The target was a DUF6292 domain-containing protein from Pseudonocardiaceae.

Target sequence: MRPLALALQSYVHAVADAVGVPHDATMCEVTDTATAYLALSRRHPERPEQDLMLLWSEGQGWSVAVETAPTATPVLIARLGGDPVPPPHTVARFVTDAIAHPGARRLVALPRPVDRPGLIERMERCSSPR

Starting minibinder sequence: MSAKEERELAKEIVKEMFPGGKMTDEKIDELFEKLSDEQVELLLEALLRMLREGASKDEMQISIFKTFHKFVLR

Predicted structure:
Amino acid sequence: MRPLALALQSYVHAVADAVGVPHDATMCEVTDTATAYLALSRRHPERPEQDLMLLWSEGQGWSVAVETAPTATPVLIARLGGDPVPPPHTVARFVTDAIAHPGARRLVALPRPVDRPGLIERMERCSSPR
Amino acid sequence: MSAKEERELAKEIVKEMFPGGKMTDEKIDELFEKLSDEQVELLLEALLRMLREGASKDEMQISIFKTFHKFVLR
């Protein structure tokens, strides 16, 4: 088991708690890349038939996307940027803002690069139960 | 291509996306057993389209997570 895989799963579950997503509605994986998916239960008010999702990747950080059909490529509607591993409440606020401002696109620059040991440290810091 | 051949190809592509990960070959086989032939056809079509369009491994993995959530995990 890779240390990053454990840290990522714990961090994603902490983010899930903050955004109101059950842990069963999350998936993450670490191989030569690292990715996570959270199925948001909230709907974009202008597109209620489309599912929203919260995505994380090692190179892209956090993003919100919409799904137009079960097998269609998700369409990004917002990108957080900055810290690739912000506190879970920051991610929750980002999701709320993305949903509340339909049509606003925050496709900012990619997050600050952080190596895998740094990602692990930050994820573990954010995942501490307190 | 027959339904059996489509299922085996789709599984092969998905397994290539998760080498050495928690999504093991055995887990992938288990998830595919829960898919209908029609759902496999839809997934395979999406996977082949993404490969033709040059999707990154991250994009492929996310699409696979999304699809299994929608078809299997509700």

Every structure and outcome here came from computational prediction, and none was measured.

The first variant, K22R+K66R+F71W, scored below the starting design, which remained the incumbent. Binder Arg66, in helix 4, kept the lysine's salt bridge to target Glu67 but shifted its backbone hydrogen bonds and lost packing against target Pro74. Binder Arg22 added contact with target Met1, while Trp71 lay against target Pro70, as the phenylalanine had. These contacts did not clearly explain the decline.

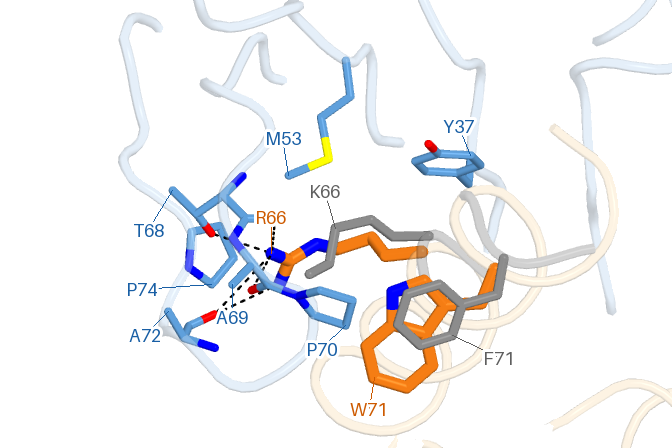
K66R and F71W near target Tyr37, Met53 and Pro70, with old side chains gray, new ones orange and target residues blue. Only one of the repeated predictions is pictured each time, with dashes for its possible hydrogen bonds; the discussion ignores those that don't recur across predictions.

L43M+K66Q also scored below the incumbent. In helix 3, binder Met43 lost the leucine's marginal contact with target Thr71. Neutral Gln66 still packed against target Tyr37, Met53 and Glu67, but its salt bridge to Glu67 was gone, as was that of binder Lys70. Losing both charge pairs together may have been costly.

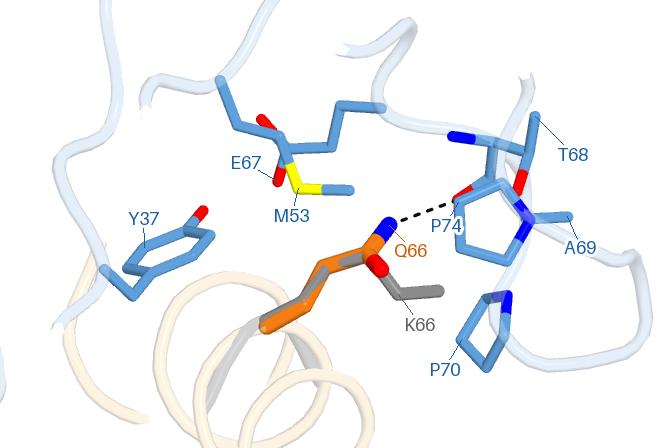
K66Q near target Tyr37, Met53 and Glu67.

K22E+R49H+D58Y fell far below the incumbent and could not be placed reliably on the target. Binder Lys22, in a loop, had hydrogen-bonded to target Gln9 and the Glu29 backbone, Arg49 to the target Thr71 backbone, and Asp58 to target Thr33. With three polar contacts altered at once, no single edit could be blamed.

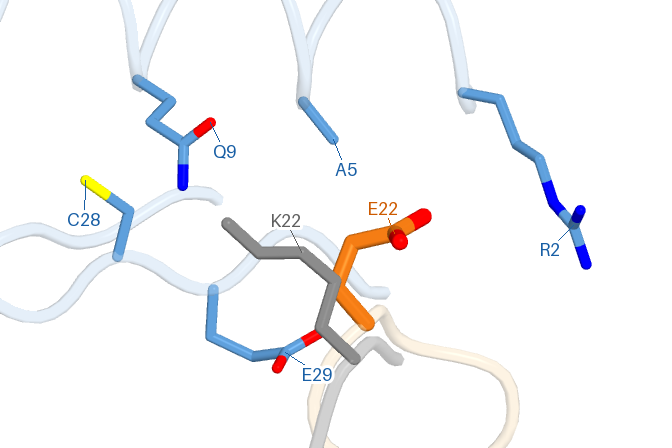
K22E near target Gln9 and Glu29.

K57H+F65L scored about level with the incumbent and was not kept. In helix 4, binder His57 replaced a salt bridge to target Asp32 with a hydrogen bond. Leu65 still touched target Met27 and Cys28 but, unlike the larger phenylalanine, missed Thr35 and Tyr37. New packing elsewhere, including binder Ile62 against target Thr35, may have compensated.

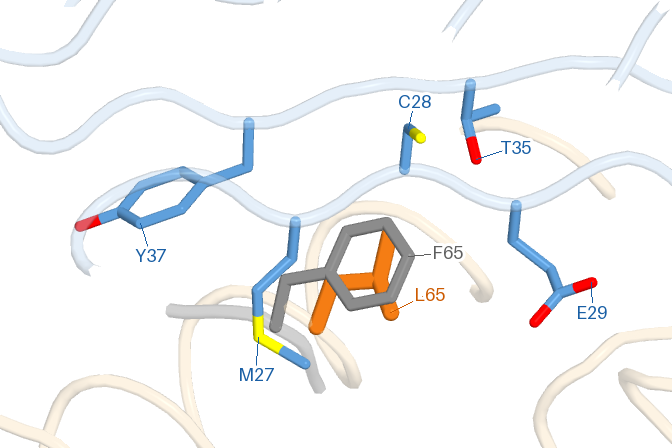
F65L near target Met27, Cys28, Thr35 and Tyr37.

With G21K+M23F+K70N, the design dropped far below the incumbent, and its position on the target became uncertain. Binder Gly21 and Met23 belonged to the loop beside target Glu29, where Met23 made a backbone hydrogen bond. Binder Lys70 had bridged target Asp51 and Glu67, which a short, neutral asparagine could not be expected to do. Either the altered loop or the missing charge might have been responsible.

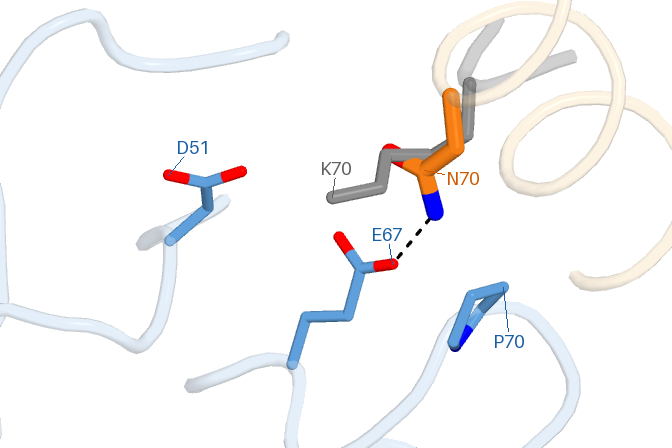
K70N near target Asp51, Glu67 and Pro70.

R49E+D58E+K66R scored below the incumbent. Binder Glu49, unable to donate a hydrogen bond as arginine had, let go of the target Thr71 backbone. Glu58 still packed against target Thr33 and Thr35 but lost the hydrogen bond to Thr33, and Arg66 made no salt bridge to target Glu67. The thinner polar network plausibly accounted for the drop.

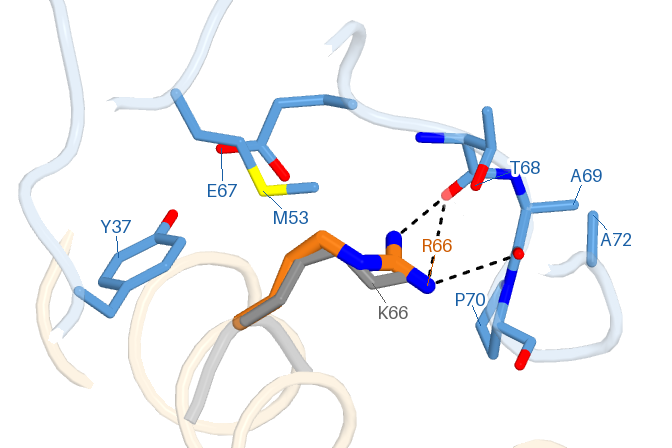
K66R near target Tyr37, Met53, Glu67 and Ala69.

G21Q+L42I+R49Q landed far below the incumbent, with no dependable binding arrangement predicted. Binder Leu42 and Arg49 had both met target Thr71, while Gly21 had grazed target Glu29 through Thr31. Glycine allows backbone angles that other residues resist, so replacing it may have strained the loop, though the helix 3 edits were also suspects.

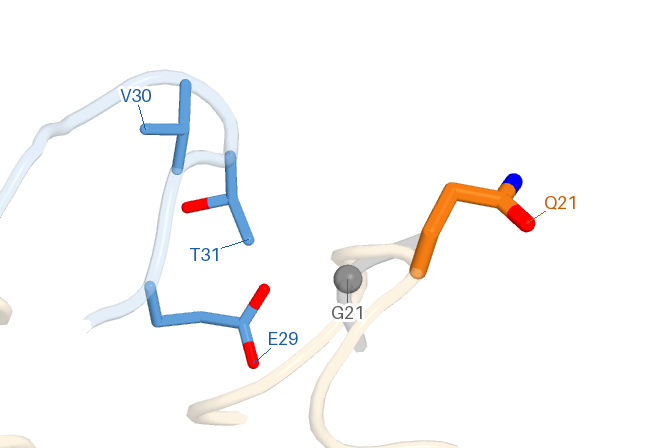
G21Q near target Glu29, Val30 and Thr31, with the variant superimposed on the earlier design's pose.

S63L+F71W scored above the incumbent and replaced it. Binder Ser63 had made no lasting contact, whereas leucine reached target Thr71. Binder Trp71 extended the phenylalanine's contact with target Pro70 to include Thr71. Both larger side chains, on helix 4, probably helped cover the proline ring and threonine methyl group of this target loop, although their separate contributions were unknown.

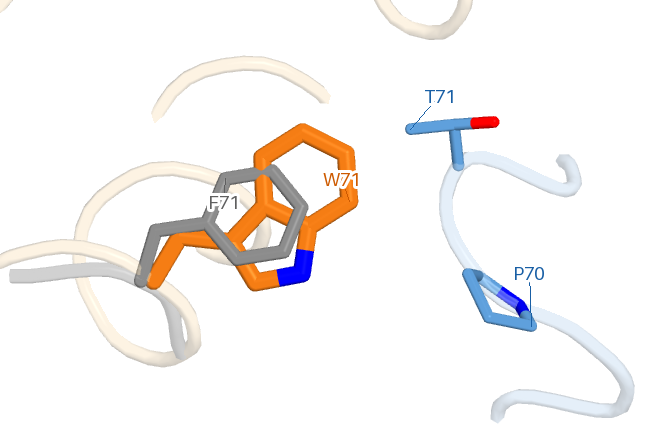
F71W near target Pro70 and Thr71.

K22R+F65L came in below the new incumbent. Binder Arg22 kept the backbone hydrogen bond to target Glu29 but lost the bond to Gln9. Phe65 had spread across target Met27, Cys28, Glu29, Thr35 and Tyr37, whereas leucine touched only Met27. This was a greater loss than in the earlier Leu65 variant, suggesting that a flat ring covered these strands more reliably.

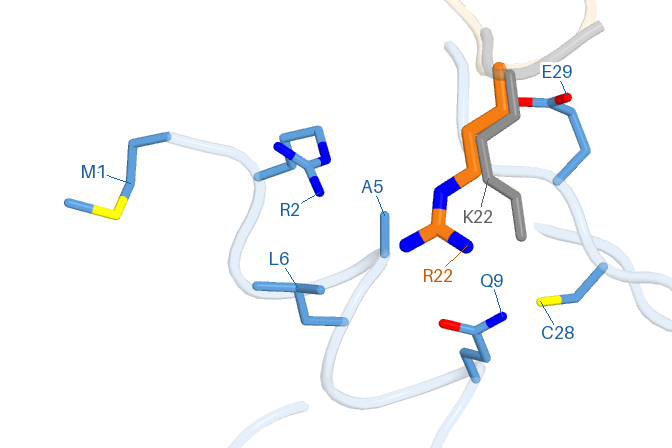
K22R near target Gln9, Cys28 and Glu29.

F65R+K66R scored far below the incumbent, and no convincing complex emerged. Binder Phe65 and Lys66 had sat side by side at the center of the interface, both against target Tyr37. Putting a charge on the largely nonpolar patch beneath Phe65 was a likely cause, though that edit was not tested alone.

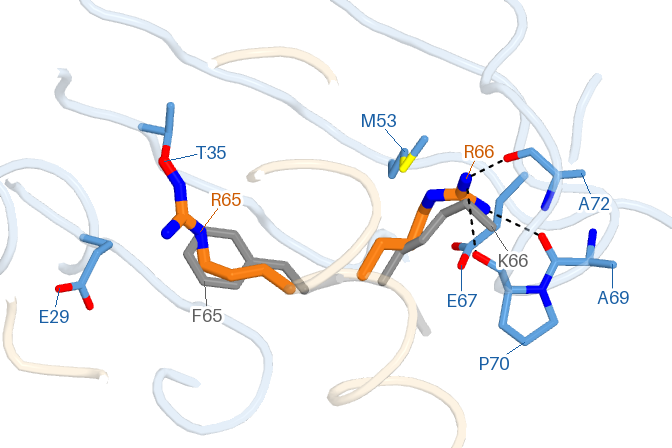
F65R and K66R near target Glu29, Thr35, Met53 and Glu67.

D58N+K66Q rose above the incumbent and was carried forward. Binder Asn58 hydrogen-bonded to target Thr35, which the aspartate had merely packed against. Gln66 traded the salt bridge for hydrogen bonds to target Tyr37 and Glu67, and binder Ile62 gained contact with target Thr35. Unlike in the earlier K66Q variant, binder Lys70 kept its salt bridge to target Glu67, so the value of glutamine probably depended on its surroundings.

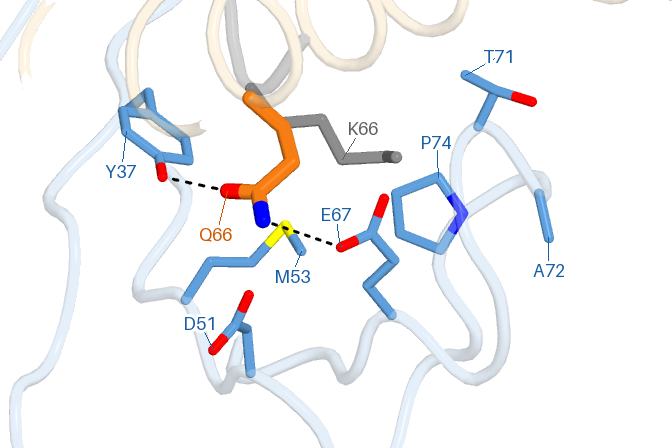
K66Q near target Tyr37, Met53 and Glu67.

P19K+K22R+T67V scored above that design and became the incumbent. Binder Lys19, like the proline, only brushed target Thr31, and Arg22 preserved the lysine's hydrogen bonds. Val67, with a methyl in place of threonine's hydroxyl, made new contact with target Thr71. Meanwhile, binder Gln66 left target Tyr37 and hydrogen-bonded to the backbone of Ala69, Pro70 and Ala72. A closer fit to that target loop seemed the likeliest benefit, but no edit was isolated.

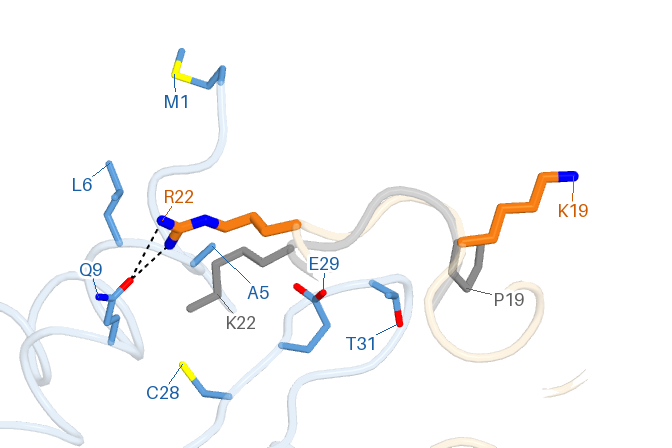
K22R and P19K near target Gln9, Glu29 and Thr31.

F32V+R52E scored below the incumbent. Neither binder position, in helices 2 and 3 respectively, held a steady contact with the target before or after. The interface even gained some packing, so its contacts did not explain the result; an effect on the binder's own fold was possible.

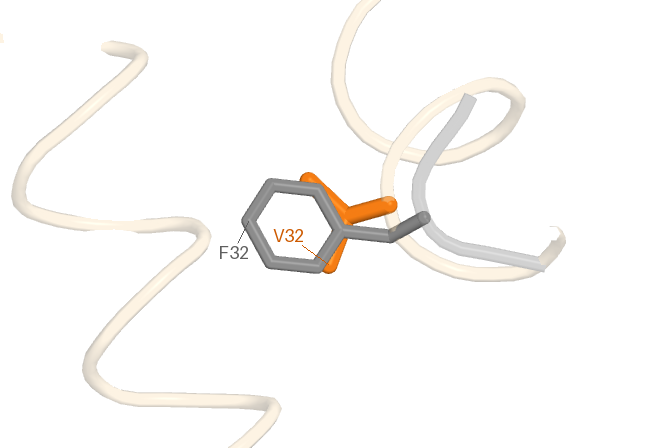
F32V, with no target residue close enough to be drawn.

E41R+S56P likewise finished below the incumbent. Neither binder site engaged the target, yet binder Lys57 lost contact with target Thr33, Asn58 its hydrogen bond to target Thr35, and Gln66 its bond to the target Ala69 backbone. A rigid proline just before helix 4 may have shifted how that helix sat.

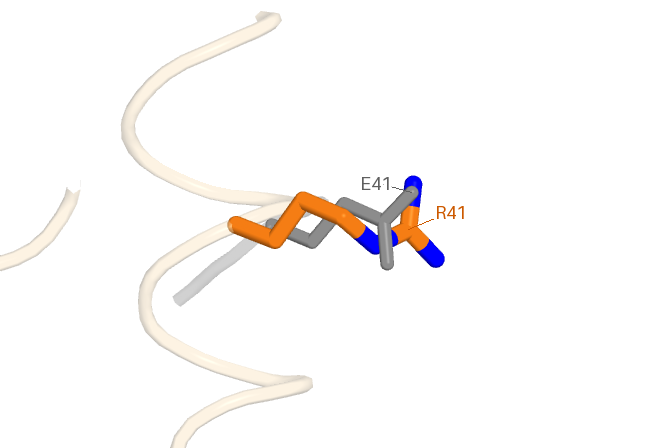
E41R, with no target residue near enough to show.

R49L+K70E ended far below the incumbent. Binder Leu49 had no side-chain donor for the target Thr71 backbone. Binder Glu70 gave up the lysine's salt bridges to target Asp51 and Glu67 and brought a negative charge close to Glu67. Repulsion at this acidic patch probably compounded the lost hydrogen bond.

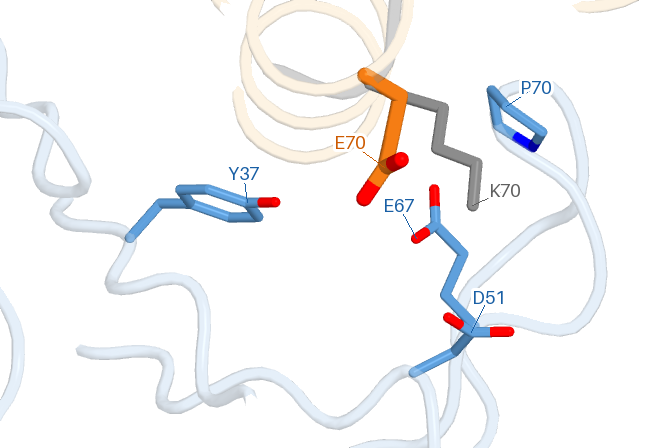
K70E near target Asp51, Glu67 and Pro70.

F18Y+L42F also scored far below the incumbent. In helix 1, binder Tyr18 packed against target Glu29, as phenylalanine had. Phe42 met target Pro70, whereas leucine had skimmed Thr71. Binder Leu63 lost target Thr71 and Gln66 its bond to the target Ala69 backbone, so the bulkier ring may have disturbed the fit around this loop.

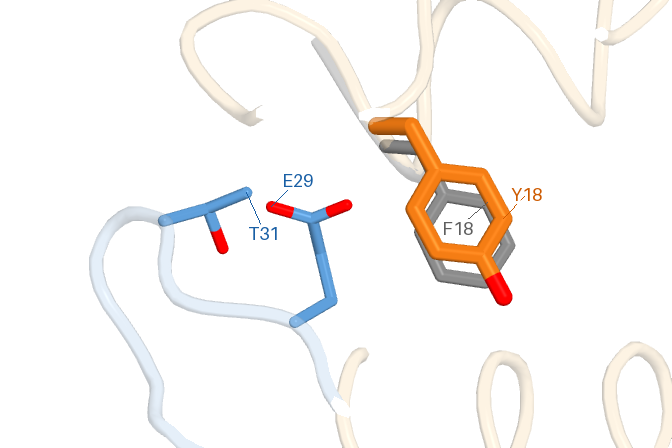
F18Y near target Glu29 and Thr31.

K57R+Q66R scored below the incumbent. Binder Arg57 kept the salt bridge to target Asp32 but lost packing against Thr33. Arg66 retained the glutamine's backbone hydrogen bonds and added a salt bridge to target Glu67, while binder Val67 moved from target Thr71 to Pro70. The contacts gave no clear explanation, a reminder that an extra salt bridge need not improve a design.

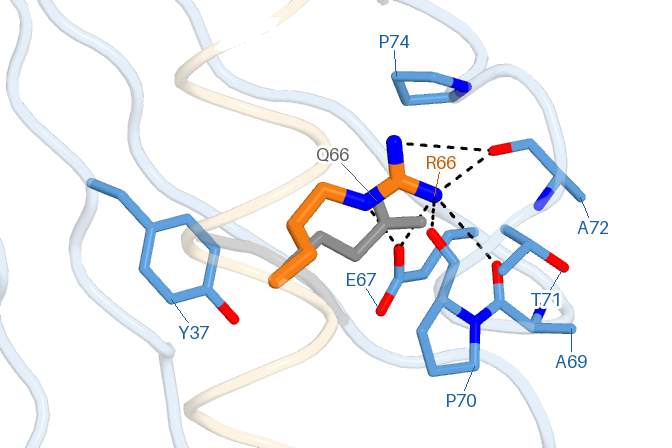
Q66R near target Tyr37, Glu67, Ala69, Pro70 and Ala72.

The best design overall carried P19K+K22R+D58N+S63L+K66Q+T67V+F71W. It scored far above the starting design, with a confidently predicted interface.

Final sequence: MSAKEERELAKEIVKEMFKGGRMTDEKIDELFEKLSDEQVELLLEALLRMLREGASKNEMQILIFQVFHKWVLR

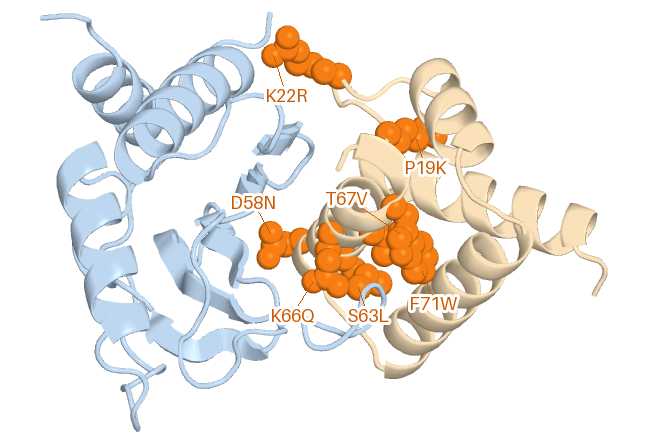
The final complex, with the target pale blue, the binder pale orange and side chains that differ from the start as orange spheres.

For this target, the predictions favor an interface carried mainly by binder helix 4. They favor phenylalanine at position 65 over target Met27, Cys28, Thr35 and Tyr37, and hydrophobic Leu63, Val67 and Trp71 around target Pro70 and Thr71. Neutral amides suit the final arrangement, with binder Asn58 and Gln61 bonding to target Thr35 and Gln66 to the target loop's backbone. Positive side chains belong at binder position 70, facing target Asp51 and Glu67, and at 57, facing target Asp32. Outside that helix, the predictions favor keeping binder Arg49 for the target Thr71 backbone, and lysine or arginine at 22 in the loop that pairs with target Glu29.

They disfavor a charge at binder position 65, arginine at 66, an acid at 70, and replacing Gly21, Leu42 or Arg49. Even edits away from the interface can carry a predicted cost. Because every variant combined several edits, these preferences remain inferences about individual positions.